The binder covers a surface of PRELI domain containing protein 3B where helices meet strands, with nonpolar side chains lying among charged and polar ones. It is a nanobody, and its three binding loops are called CDR1, CDR2 and CDR3.

Target sequence: MKIWTSEHVFDHPWETVTTAAMQKYPNPMNPSVVGVDVLDRHIDASGKLHSHRLLSTEWGLPSIVKSIIGAARTKTYVQEHSVVDPVAKTMELKSTNISFTNMVSVDERLIYKPHPQDSEKTVLTQEAIITVKGVSLGSYLEGLMASTISSNANKGREAMEWVIHKLNAEIEELTASARGSIRTPMAAAAFVEK

Starting nanobody: EVQLVESGGGVVQPGGSLRLSCAASGFIFSFSYMYWYRQAAGIERELIARIGWGGHTNYVDSVKGRFTISRDNSENTMYLQMNSLRAEDTGLYYCAKANLFFKPRENLDIWGQGTLVTVSS

A model of the two together, with the target as the first chain:
């Protein structure tokens, strides 16, 4: 069993970061995520938003990892449950692989909270628990998978910044809009409708 | 299905105030971005104010300090408080929505009848 942890600070408000997390896929930084299916989405009695998703991934595993575990298949499925609490201002995202569970377990937890000292910033904490089963090189393979998870986490943060940039650019475009249209009879008629 | 119903428009003198309402139904209001647009005669529809599902607001420069957008998630209603009204604020006012799962363009196709604001002496 190997535990990987990380902390990252986004220079963006929690609402913006949470929105970007919901719109993260597809993106050019995570080409391995090839499918996202929303299985269930609802608001609970306390006003929290629950989302259950199925992610289809095509892993670019190192050749030595593929050779040791004997996997020719690169496509795996991940089950994800996210909870957005708008009162506490938290987003928690839990995921686990549902493919190859007899050989490997990867459990991830991400938490997005406002920065305690700056409400214009957001703290992401990540944890992954990796267990490779039934092979003599289990700890070595867990180490390689932790490096892959670290690399994918960096790409995920780049994807988040890309989505946030698009959201902010859209807001800037909306706030900078100038009037320039020629007056038309259609617009005047819209004001005089019964 | 999805409905947005604007109300609260009327005729006011320059310098006057109005409060517009947008009653929403048929979608998850508490996790939606909400927008006010206006359209004057001979002019394309313009965005004037935006409010996020977490309460963050944005305004175009021409209304900053005069207009205040707000929301009441318990009533599924968005508001626009318009103060210090000017003749150029005359127009038809629309509300619009986008949920946090879809880009704004995908959600901004639904327009109500609007509510008319006339500022004249």
């Amino acid at each position: 069993m190997k535990i990987w942890t990380s902390e990252h600070v986004f220079d963006h408000p929690w609402e913006t970061v949470t929105t970007a997390a919901m719109q993260k896929y597809p993106n050019p930084m995570n080409p391995s995520v090839v499918g996202v299916d929303v299985l269930d989405r609802h608001i609970d009695a306390s006003g929290k938003l629950h989302s259950h998703r199925l992610l289809s991934t095509e892993w670019g595993l190192p050749s030595i990892v593929k050779s040791i575990i004997g996997a020719a298949r690169t496509k795996t499925y991940v089950q994800e449950h996210s909870v957005v609490d708008p009162v506490a201002k938290t987003m928690e995202l839990k995921s686990t692989n549902i493919s190859f569970t007899n050989m490997v377990s990867v459990d991830e937890r991400l938490i997005y909270k406002p920065h305690p000292q700056d409400s214009e910033k957001t703290v992401l904490t990540q944890e992954a628990i990796i267990t490779v089963k039934g092979v003599s090189l289990g700890s070595y393979l867990e180490g390689l998978m932790a490096s892959t998870i670290s690399s994918n986490a960096n790409k995920g943060r780049e994807a988040m910044e890309w989505v946030i940039h698009k959201l902010n650019a859209e807001i800037e475009e909306l706030t900078a809009s100038a009037r320039g249209s020629i007056r038309t009879p259609m617009a005047a008629a819209a004001f005089v409708e019964k | 299905e999805v409905q947005l119903v604007e109300s609260g428009g009327g005729v006011v003198q320059p310098g006057g105030s109005l409060r517009l309402s947008c009653a929403a139904s048929g979608f998850i209001f508490s996790f939606s971005y909400m927008y006010w647009y206006r359209q004057a005669a001979g002019i394309e529809r313009e965005l004037i104010a935006r409010i996020g599902w977490g309460g963050h607001t944005n305004y175009v420069d021409s209304v900053k300090g005069r207009f205040t957008i707000s929301r009441d998630n318990s009533e599924n209603t968005m508001y626009l408080q318009m103060n210090s009204l000017r003749a150029e604020d005359t127009g038809l006012y629309y509300c619009a929505k986008a949920n946090l799962f879809f880009k704004p363009r995908e959600n901004l196709d639904i327009w109500g009848q609007g509510t008319l604001v006339t500022v004249s002496s």

All structures and binding changes here are computed predictions, not measurements. Each round makes one substitution in the working design, the best nanobody so far. Numbering runs sequentially along each chain and follows no antibody scheme.

## Round 1: L100T

Is L100T a gain or a loss for binding? A large predicted loss.

The binder's Leu100, in CDR3, rests against target Met22 and makes a backbone hydrogen bond to Gln23. With threonine, no reliable bound arrangement emerges. The shorter, more polar side chain probably covers the methionine poorly.

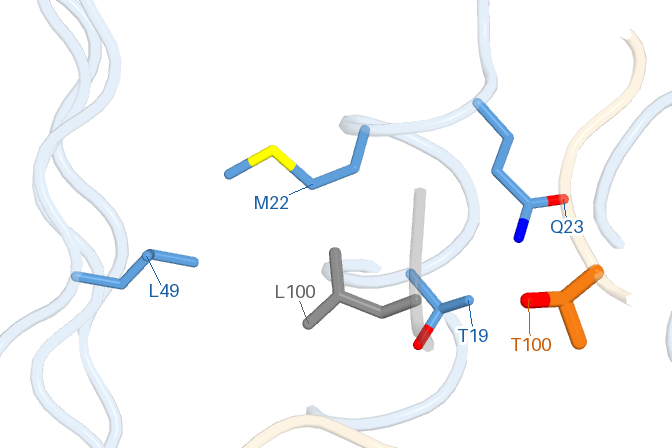
L100T overlaid on the earlier pose, with the old side chain gray, the new one orange, and target Thr19, Met22, Gln23 and Leu49 blue. Dashes in these pictures mark polar contacts in a single prediction; the description keeps to bonds found in a majority of the models.

## Round 2: F31L

Does the nanobody bind better with F31L? No, it is predicted to bind far worse.

Phe31, in CDR1, sits on a nonpolar patch formed by target Ile43, Leu49, Val84 and Pro86. The leucine variant cannot be placed with confidence. Since leucine is also hydrophobic, the ring's size or flat shape seems to matter.

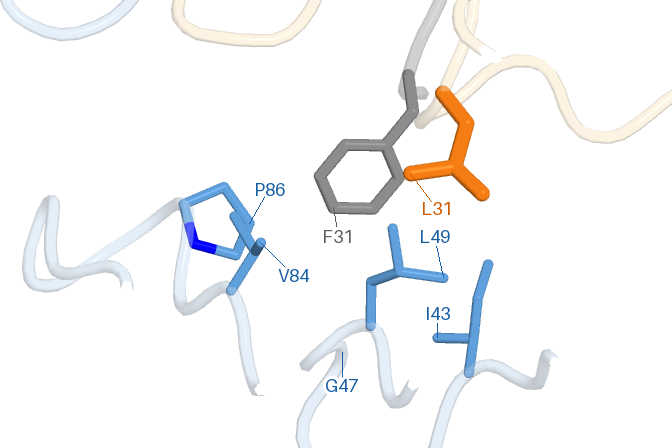
F31L beside target Ile43, Leu49, Val84 and Pro86.

## Round 3: F31V

Which is expected to bind more tightly, the F31V variant or the working design? The working design, by far.

Valine is smaller still and branches close to the backbone, so it probably cannot span the patch that the binder's Phe31 covers. Again, no dependable pose results.

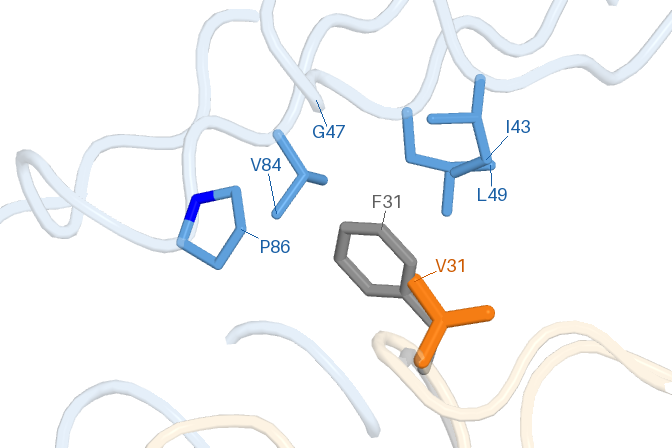
F31V beside target Ile43, Leu49, Val84 and Pro86.

## Round 4: P104D

Is the P104D version a better binder than the working design? No, it is modelled as a poorer one.

Pro104, in CDR3, only grazes target Glu170, yet aspartate leaves the nanobody's placement uncertain. Proline may hold the loop in shape, or the new negative charge may repel the glutamate.

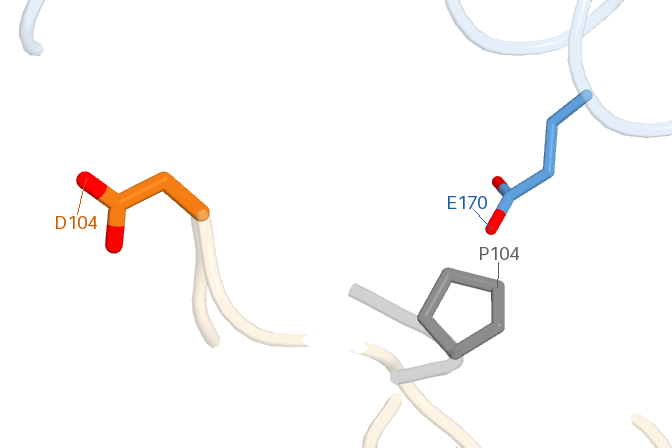
P104D overlaid on the earlier pose, near target Glu170.

## Round 5: F102D

Would you call F102D a gain or a loss? A gain, by prediction.

Phe102, in CDR3, hardly meets target Gln23. With aspartate, the nanobody shifts and forms a salt bridge to target Arg41. Trading an underused ring for a complementary charge plausibly explains the improvement, and F102D enters the working design.

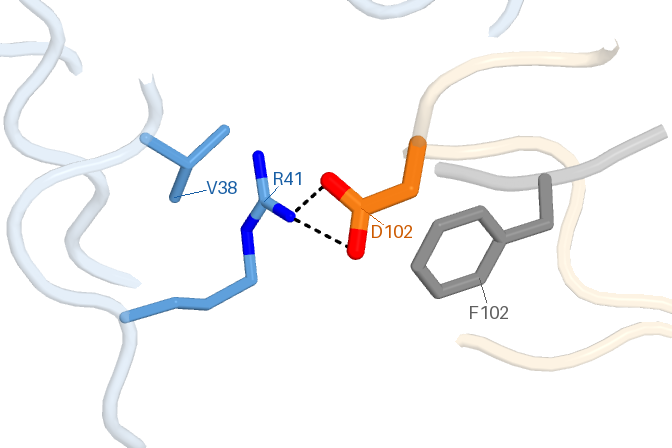
F102D with target Val38 and Arg41.

## Round 6: D102Q

Does D102Q improve binding? No, the computed binding is worse.

Neutral glutamine loses the salt bridge to target Arg41 and finds no lasting partner. The pose moves and the binder's Leu100 picks up contact with target Met22, apparently too little to compensate. This suggests that the charge matters, and Asp102 stays.

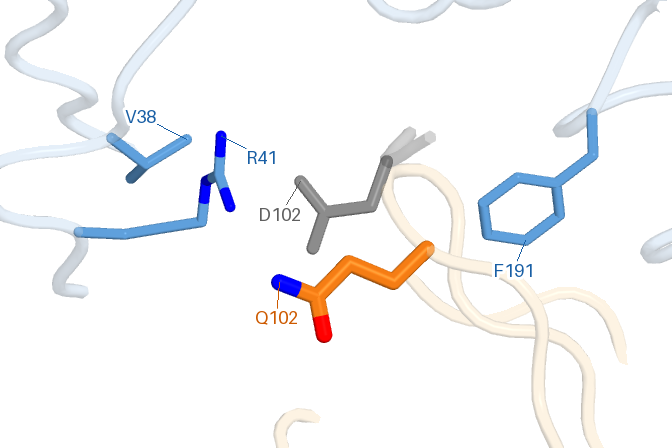
D102Q with target Val38, Arg41 and Phe191.

## Round 7: W53S

Compare the W53S variant with the working design: which binds more tightly? The working design, by a wide predicted margin.

Trp53, in CDR2, lies against target Trp14, Glu15, Thr18 and Val84. It also hydrogen-bonds to Thr19 and, through its backbone, to Glu15. Serine yields no credible pose, probably because its small side chain cannot replace a broad ring touching both helix and strand.

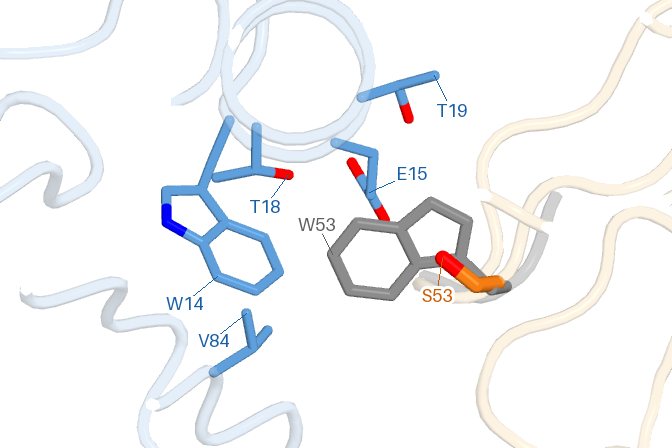
W53S among target Trp14, Glu15, Thr18, Thr19 and Val84.

## Round 8: L100Y

Does L100Y make a better binder than the working design? No, a poorer one is predicted.

The binder's Leu100 now lies against target Thr19. Tyrosine keeps that contact and the backbone bond to Gln23, and adds packing against Gln23 and Leu167. However, the nanobody moves: its Tyr33 loses a hydrogen bond to target Thr19, and its Trp53 leaves target Val84. The larger ring seems to cost more elsewhere than it earns locally.

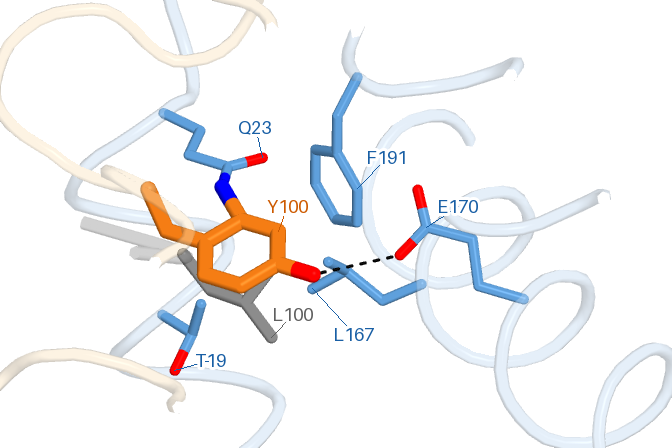
L100Y near target Thr19, Gln23, Leu167 and Glu170.

## Round 9: R50Y

Is R50Y a gain or a loss, in your view? The prediction is a loss.

Arg50, in CDR2, leans on target Ile171, and so does the tyrosine that replaces it. The pose changes, but the contacts do not explain the decline.

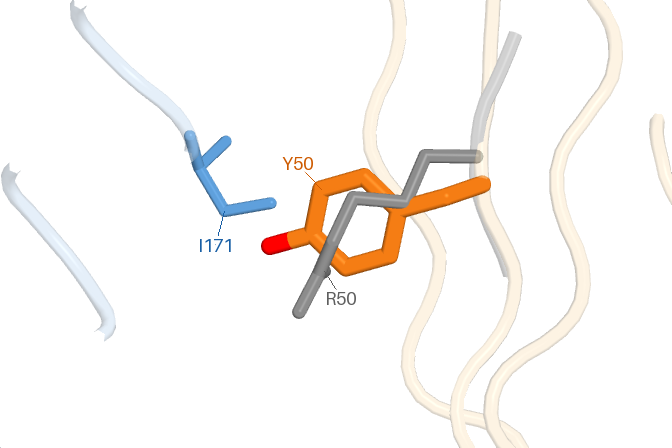
R50Y next to target Ile171.

## Round 10: R50N

Does the nanobody hold the target better with R50N? No, modelled binding is worse.

The nanobody repositions, and asparagine makes no consistent contact with the target. It may be too short to reach target Ile171 as arginine's long side chain does, although the tyrosine result shows that reach alone is insufficient.

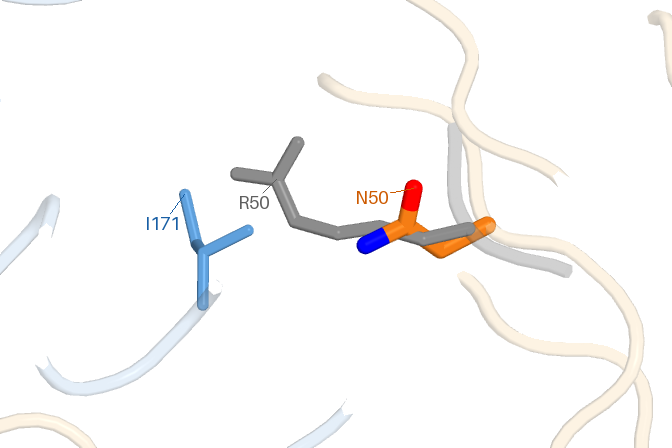
R50N next to target Ile171.

## Round 11: F31S

Which binds more tightly, the F31S variant or the working design? The predictions strongly favor the working design.

Small, polar serine offers little to the hydrophobic target patch beneath the binder's Phe31, and no trustworthy pose appears. Like leucine and valine, it points to a need for the large ring.

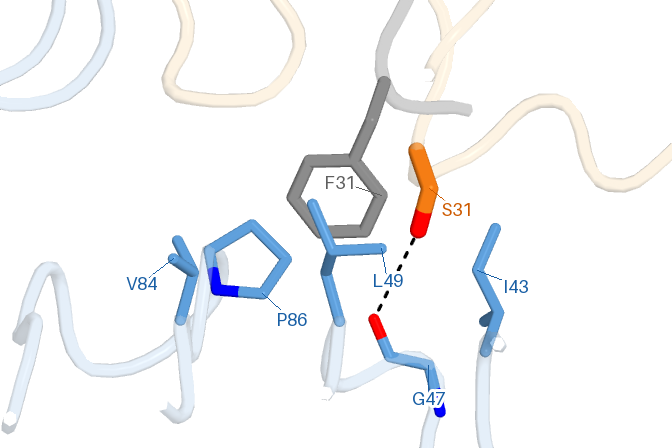
F31S beside target Ile43, Leu49, Val84 and Pro86.

## Round 12: G52Y

Is the G52Y version the better binder? No, it is expected to be poorer.

Gly52, in CDR2, just brushes target Glu15, whereas tyrosine presses against Glu15, Thr16 and Thr19. In the altered pose, binder Tyr33 hydrogen-bonds to target Gln23, binder Leu47 meets target Ile171, and binder Arg50 bonds to the backbone of target Leu167.

In exchange, Tyr33 gives up its hydrogen bonds to target Glu15 and Thr19, and binder Trp53 loses its backbone bond to Glu15. Glycine probably leaves room for these apparently more valuable bonds.

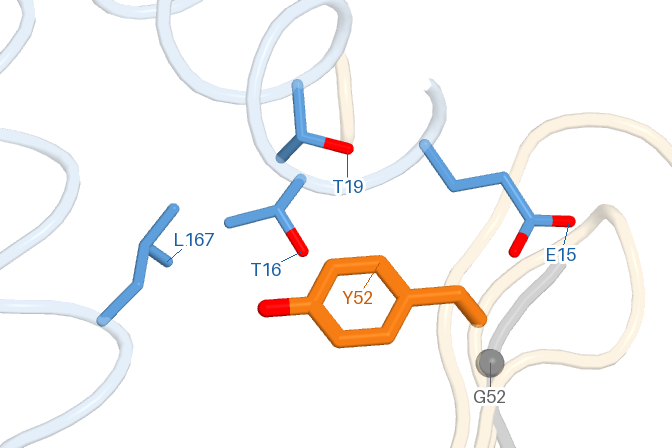
G52Y with target Glu15, Thr16, Thr19 and Leu167.

## Round 13: R50F

Does R50F count as a gain or a loss? A computed loss.

Phenylalanine fails to keep arginine's contact with target Ile171. As the pose moves, the salt bridge from binder Asp102 to target Arg41 also disappears. Both losses may contribute, though neither accounts for tyrosine's result here.

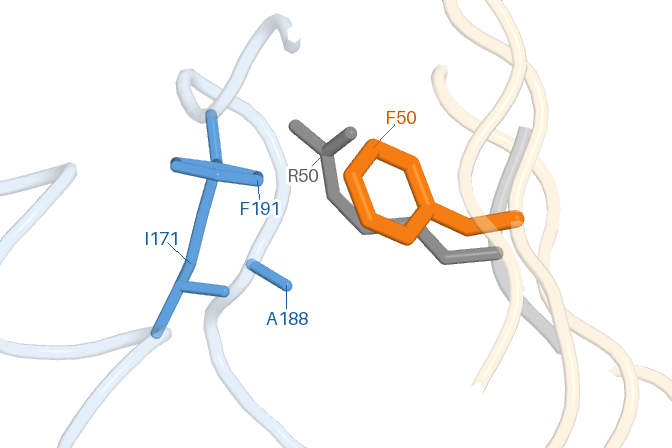
R50F with target Ile171, Ala188 and Phe191.

## Round 14: H56S

Does the nanobody bind better with H56S? Yes, it is predicted to bind far better.

His56, in CDR2, simply rests against target Glu15. With serine, the pose adjusts and both backbone and side chain hydrogen-bond to that glutamate. A compact hydroxyl donor likely suits the carboxylate and lets the loop approach closely. H56S joins the working design.

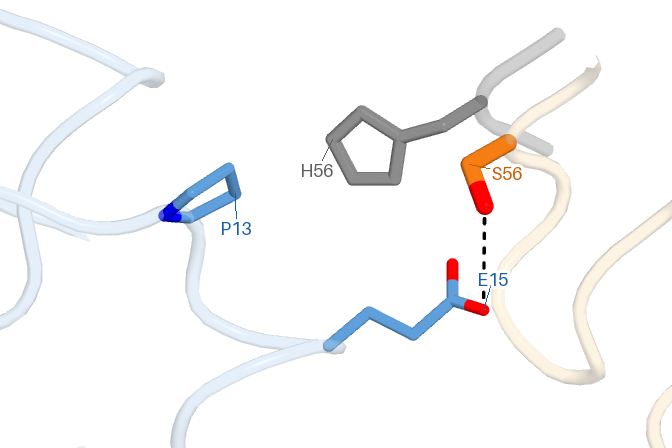
H56S with target Pro13 and Glu15.

## Round 15: S30F

Between the S30F variant and the working design, which binds more tightly? The working design, by a large computed margin.

Ser30, in CDR1, only skims target Ile43, and phenylalanine does no more. The nanobody shifts, but the contacts leave so large a drop unexplained. Ser30 stays.

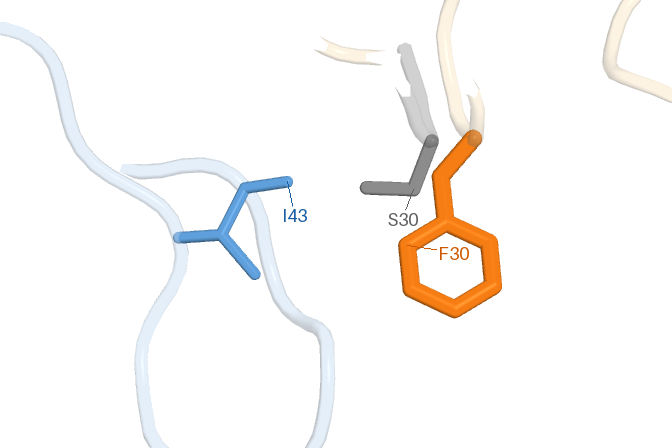
S30F next to target Ile43.

## What the target favors

The best design overall carries F102D and H56S. It is predicted to bind far better than the start, with moderate confidence in its modelled interface.

Final nanobody: EVQLVESGGGVVQPGGSLRLSCAASGFIFSFSYMYWYRQAAGIERELIARIGWGGSTNYVDSVKGRFTISRDNSENTMYLQMNSLRAEDTGLYYCAKANLFDKPRENLDIWGQGTLVTVSS

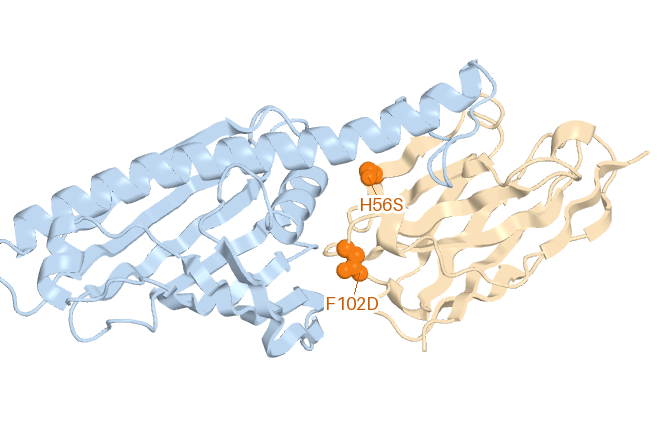
The whole final complex, with the target pale blue, the binder pale orange, and the side chains changed by F102D and H56S as orange spheres.

The predictions favor large side chains at the binder's main packing sites: Phe31 on the patch around target Ile43, Leu49, Val84 and Pro86, and Trp53 between the Trp14 helix and Val84. Near target Thr19 and Met22, medium-sized Leu100 does better than threonine or tyrosine. Binder Ile28, Leu47 and Phe101 add packing, and Arg105 pairs with target Glu170, though no round tests these positions.

Target Glu15 is the polar hub, taking hydrogen bonds from binder Tyr33, the backbone from Trp53 to Ser56, and the Ser56 hydroxyl. Small residues at binder positions 52 and 56 appear to suit this network. Aspartate is preferred at 102 and arginine at 50, although their earlier contacts with target Arg41 and Ile171 are not evident in the final interface.

The predictions argue against shrinking the binder's Phe31 or Trp53, putting bulky rings at 30 or 52, and exchanging Pro104 for aspartate. They also disfavor extra packing that comes at the expense of the hydrogen bonds to target Glu15 and Thr19.